Student: The target is a Transposase IS111A/IS1328/IS1533 N-terminal domain-containing protein from Lachnospiraceae: MLMDNRSAYVNKLQGELHMAFPQYLGIFSKVTTNTSLTLLETYTSPDAFIEADKQEIVDVIKPTARFGLTYANNKYHAIIQAAHEAQAFGYIIDSNIRRIRLYISFIRKYDVKVQSKLTLLSHRK

The starting binder is an antibody Fv: VH: EVQLVQSGAEVKKPGESLKISCKGSGYKFDDYWIGWVRQMPGKGLEWMGMISTELSETYYSEKFKVQVTISADKSISTAYLQWSSLKASDTAMYYCARILTFTSPIARYWGQGTLVTVSS VL: DIVMTQTPLSLSVTPGQPASISCRSSQSLLNIYGKNQLHWYLQKPGQSPQLLIYEASNRASGVPDRFSGSGSGTDFTLKISRVEAEDVGVYYCMQSLPLIATFGQGTKVEIK

The predicted pose of the binder on its target:
């Protein structure tokens, strides 16, 4: 039996974030939500979040019809505040960024394989 | 400001090689993928493929898999589309687009297009 | 490959009137995250495509609220509540399931 490789990389991702960017944890219901993974794999570091175009982050969060832009703006501000707090403590370096992106890449590739299998099965009638 | 600037129009003969470029600026090039789209004269859009600029990992639609090569040079923030031997049927407008992630390849930013004309 | 079918292929609309464009896929576009990977683009004459709607129903930044998208699974609709002269062009749906995207044939929208 192979351990669930997805779970192993989720654990590594959470461990790396706890060590290098703990303020990010808790902003989303799970760090592995599509929105959270998209933001982390794109920006990754506190500095990158602060320098990012606000509208691009808001578009990734994708306001719902029920909550509109208020929800997305609130999440954006939470991320930026978390990034400022992390920046003040100065722990994240290039090796942390590389490991976070690597772990997300493995999680994403696993999910692509699952999606491809589901797509093939949906052709059966 | 995010910009994708493509190389200029090309007029070529069948059998010649060609490499067209797409240079990204106003963002960190390595954070995003680049996709390529063909539009033949008077026709619709066709997805050709995309590349991870960080990892140089490529994915092609089956139609284009052996016809073109997609590559990138992240040191100069540039992606490429190239042919080893052009055909008249390669006459088209070619667009590059910035892709956020390969699991949801949404193309928000587009280059201006490169017109490639292949005729004798 | 996933086949994307748009109807109609051409649409002539009186200014101020609504327009509706249908897009069907040969298989469900709902991904494992519960999001419909269906997007709408407009290509105005002589221009690059521009994103209008992403993930079936989200308007991209700067897109007027007269544009709305709906649908799920295999059937999707783009609506323009009041067509304006600047809305002329070709509308494309695109599926973006990993790893290969596919466009519909396009719907040319003209003003009468």

With heavy chain (HC), light chain (LC) and target each numbered sequentially, how does it sit?

Tutor: All structures and binding outcomes here are computational estimates, and none has been measured. CDR-H3 lies against target T38, E41, T42, R108 and V112, while CDR-L1 reaches target N34, R108, D111 and Q115. Basic HC residues pair with target E56 and D59, and acidic ones with target R101 and K109. The site is helical.

Student: What does HC F102E do? The phenylalanine rests on target R108 and V112.

Tutor: That mutant ranks worse than the start, and no reliable pose emerges. Glutamate might seem a good partner for arginine, but the position probably needs a nonpolar surface against the valine and the arginine's carbon stem.

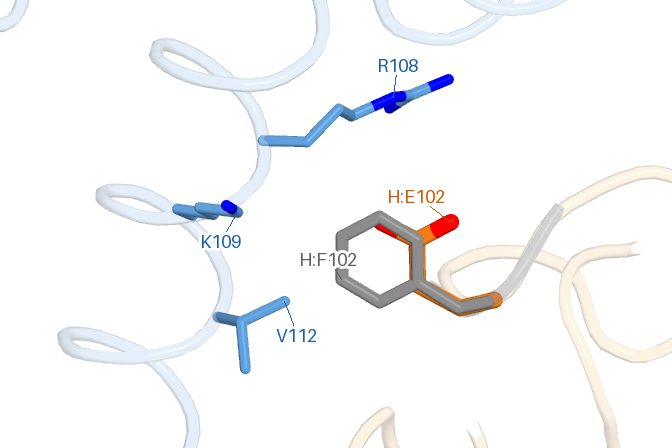
HC F102E is shown with the old side chain in gray, the new one in orange, and target R108, K109 and V112 in blue. Each close-up shows one of several predicted models, with close polar atoms joined by dashes; the discussion ignores those that don't recur across predictions.

Student: HC R98 forms a salt bridge with target E56. How does HC R98N fare?

Tutor: It is inferior to the start by the score, with its placement uncertain. Asparagine is shorter and neutral, so it presumably lacks both the reach and the charge to pair with that glutamate.

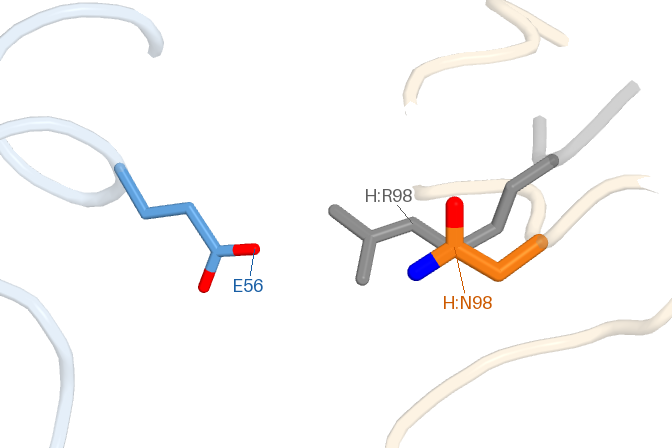
HC R98N appears beside target E56.

Student: And HC T103D, where the threonine lies against target R108?

Tutor: It ranks lower than the start. There is no dependable structure to inspect, but aspartate gives up threonine's methyl group and is costly to shield from water. A nearby positive charge may not repay that cost.

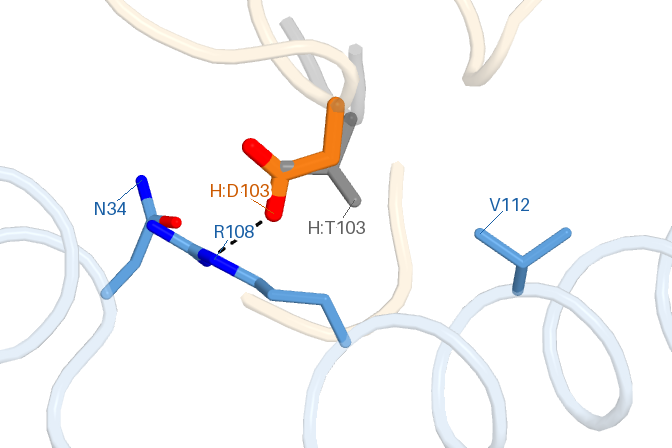
Target N34, R108 and V112 are drawn around HC T103D.

Student: LC Y33 sits against target N34 and D111 and hydrogen-bonds to target R108 and D111. What about LC Y33H?

Tutor: This ranks worse, so the start remains the best design so far. The pose is unresolved. Histidine's smaller ring probably cannot reproduce tyrosine's combination of broad packing and a far-reaching hydroxyl.

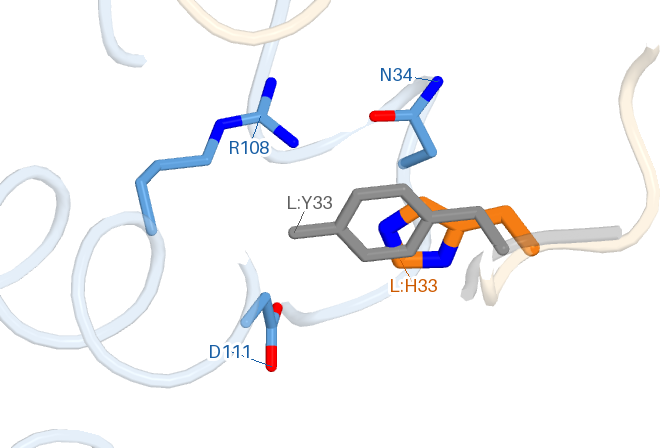
LC Y33H is shown with target N34, R108 and D111.

Student: Its neighbor LC I32 contacts target D111 and Q115, with a backbone hydrogen bond to the latter. What happens with LC I32F?

Tutor: The mutant ranks lower than the start and cannot be placed with confidence. Both residues are hydrophobic, so shape is the likely issue: a rigid ring may fit poorly where a branched chain sits.

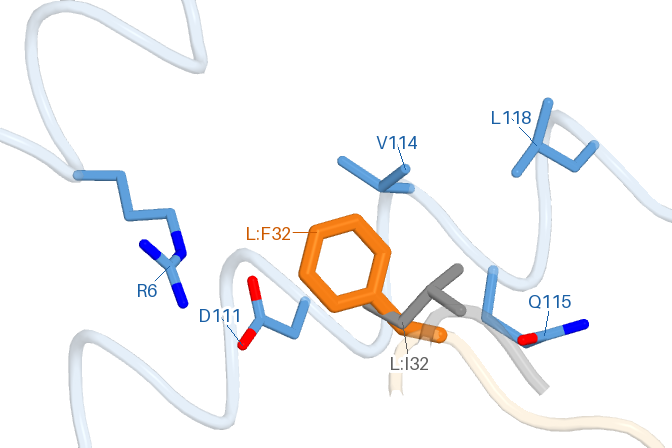
LC I32F appears near target D111, V114, Q115 and L118.

Student: LC P98, in CDR-L3, touches target V112. How does LC P98L compare?

Tutor: It ranks better and becomes the best design so far. The leucine lies against target Q115 and S116, about a helical turn farther along. Its reach may be what helps, though removing proline could also relax the loop.

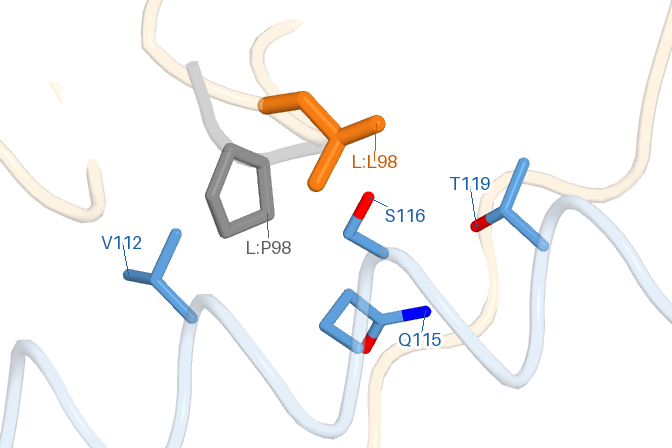
LC P98L is drawn with target V112, Q115, S116 and T119.

Student: With that change carried forward, HC F102 leans on target R108. What does HC F102D give?

Tutor: It ranks far worse than the best design so far, without a trustworthy pose. Both acidic replacements have now lost to phenylalanine, suggesting that the ring's packing matters more here than an opposite charge.

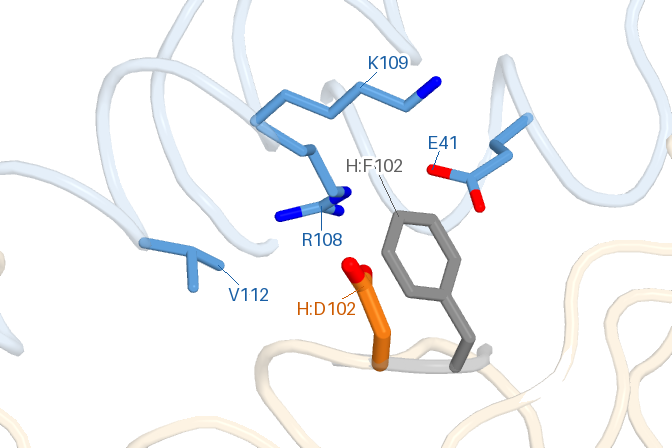
HC F102D is shown among target E41, R108, K109 and V112.

Student: LC N31 only grazes target Q115. What comes of LC N31Y?

Tutor: The ranking is about level, and the change is not kept. Tyrosine makes fuller contact with target Q115, while LC Y33 gains a hydrogen bond to target R6 and loses one to target R108. These shifts may offset each other.

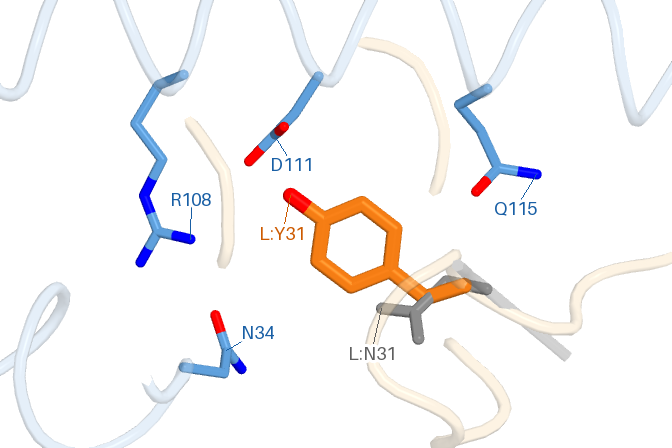
LC N31Y appears with target N34, R108, D111 and Q115.

Student: HC L100 nestles among target T38, T42, E56 and V60. How about HC L100V?

Tutor: By the score it is far inferior, and its position on the target is unclear. Valine is a carbon shorter and branches closer to the backbone, so it probably cannot fill the same space. Even a chemically conservative change can be costly.

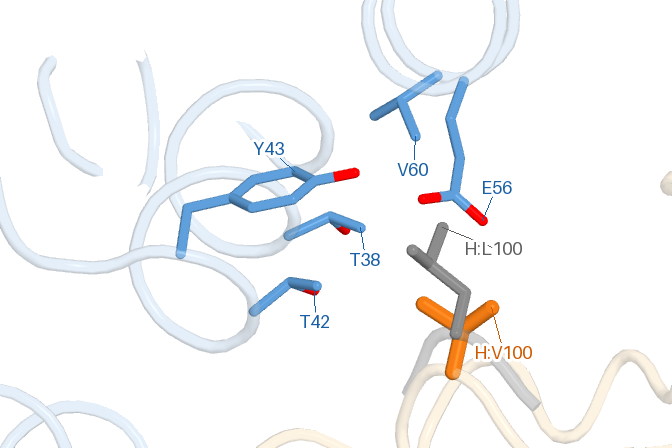
Target T38, T42, Y43, E56 and V60 are drawn around HC L100V.

Student: LC A60, in CDR-L2, has no consistent target contact. What does LC A60L do?

Tutor: It ranks higher and joins LC P98L in the best design so far. The leucine merely brushes target D59, but HC R108 now rests against target E56, and LC S61 hydrogen-bonds to target Q55. The benefit may be indirect, through a small shift in how this region settles.

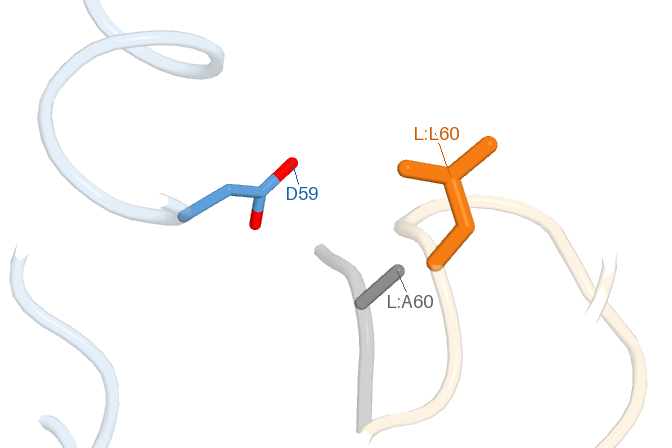
LC A60L is shown beside target D59.

Student: LC Y33 still contacts target N34 and D111, with hydrogen bonds to target R108 and D111. What about LC Y33R?

Tutor: That ranks far lower, with no reliable pose. Arginine could in principle pair with the aspartate, but it also brings positive charge near target R108. Together with the histidine result, this suggests a preference for tyrosine's particular ring and hydroxyl.

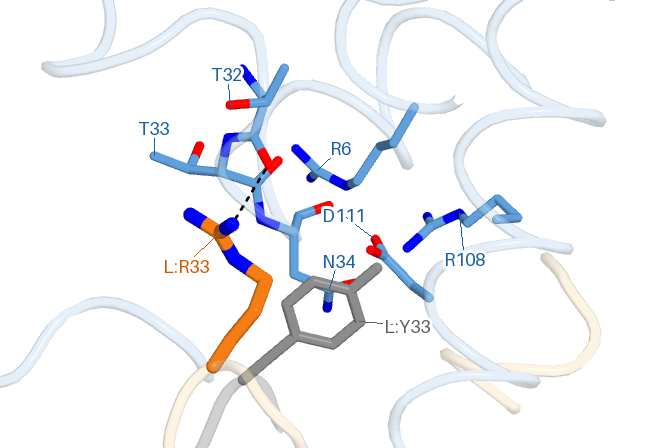
LC Y33R appears with target R6, N34, R108 and D111.

Student: HC D30 makes only glancing contact with target R101. Where does HC D30G land?

Tutor: It ranks about the same, so aspartate stays. The glycine mutant has a backbone hydrogen bond to target R101, and the acidic side chain seems to contribute little.

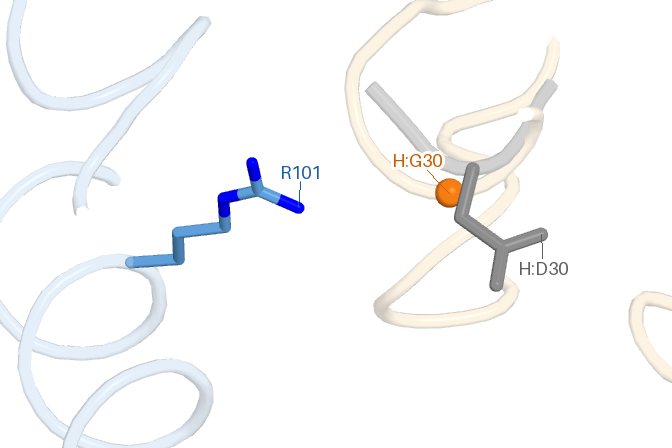
HC D30G is drawn next to target R101.

Student: And LC I32S? The isoleucine has its contacts with target D111 and Q115, plus the backbone bond to that glutamine.

Tutor: This mutant ranks worse. Serine retains the backbone bond but loses the packing. Elsewhere, HC S104 gains a hydrogen bond to target T38, and HC Y32 loses its packing against target Y43. Since phenylalanine also ranks lower, a medium-sized aliphatic side chain seems to suit this position.

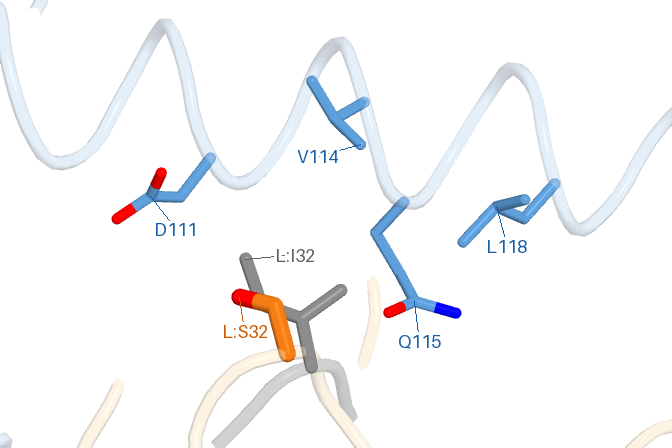
LC I32S is shown with target D111, V114, Q115 and L118.

Student: HC E54, in CDR-H2, lies against target R101 and forms a salt bridge with it. How does HC E54Y fare?

Tutor: It is far superior by the score and is carried forward. Tyrosine spreads across target I97, R98 and R101 and hydrogen-bonds to the backbone of target R98. HC F102 also regains contact with target V112. Covering the isoleucine and the arginine stems with a ring probably outweighs the lost salt bridge, especially as HC D31 also pairs with target R101.

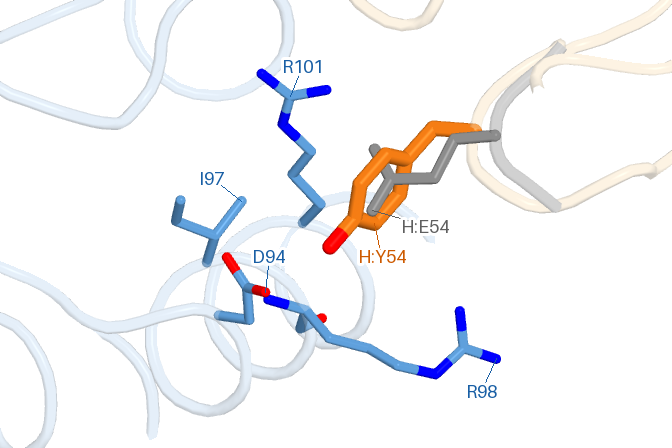
HC E54Y appears with target D94, I97, R98 and R101.

Student: HC R108 rests on target E56 and forms a salt bridge with target D59. What follows from HC R108N?

Tutor: It ranks far worse than the best design so far. Asparagine makes no lasting contact with the target. As at HC R98, this acidic patch appears to need a long, positively charged partner.

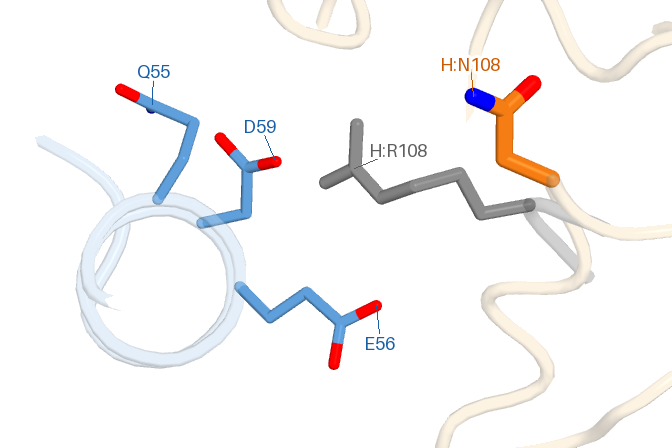
HC R108N is drawn with target Q55, E56 and D59.

Student: HC D30 now has a backbone hydrogen bond to target R101. What about HC D30T?

Tutor: The ranking is essentially unchanged, and aspartate is retained. Threonine keeps the same bond. That fits the glycine result, since a backbone contact can be largely indifferent to the side chain.

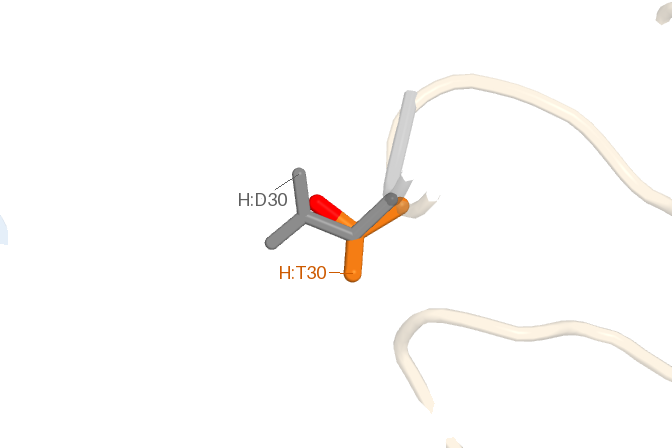
HC D30T is shown with no target residue close enough to be drawn.

Student: Which design is best overall?

Tutor: The one carrying LC P98L/A60L and HC E54Y, which ranks far better than the start and has a confidently predicted interface: VH: EVQLVQSGAEVKKPGESLKISCKGSGYKFDDYWIGWVRQMPGKGLEWMGMISTYLSETYYSEKFKVQVTISADKSISTAYLQWSSLKASDTAMYYCARILTFTSPIARYWGQGTLVTVSS VL: DIVMTQTPLSLSVTPGQPASISCRSSQSLLNIYGKNQLHWYLQKPGQSPQLLIYEASNRLSGVPDRFSGSGSGTDFTLKISRVEAEDVGVYYCMQSLLLIATFGQGTKVEIK

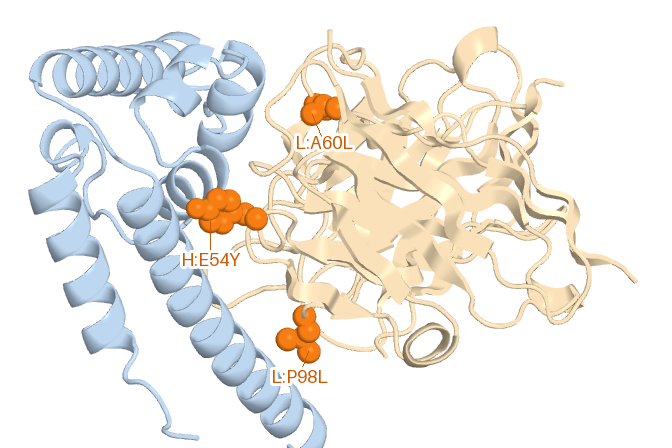
The whole final complex shows the target in pale blue, the binder in pale orange, and side chains that differ from the start as orange spheres.

Student: So what does this target want from a binder?

Tutor: The predictions favor well-fitted packing along its helices. That means aromatic rings at HC Y54, over target I97, R98 and R101, at HC F102, on target V112, and at LC Y33, which also hydrogen-bonds to target R108 and D111. It also means aliphatic chains of suitable size: HC L100 against target T38 and T42, and LC I32 and LC L98 around target Q115. Leucine is favored at LC position 60 too, perhaps indirectly.

For charge, they favor keeping HC R98 and HC R108 opposite target E56 and D59. HC D30 and LC N31 tolerate the changes tried, without gain. The predictions argue against acids at HC F102 or HC T103 despite the nearby target arginine, against shortening HC L100 or those two HC arginines, and against resizing LC I32 or trading LC Y33 for histidine or arginine.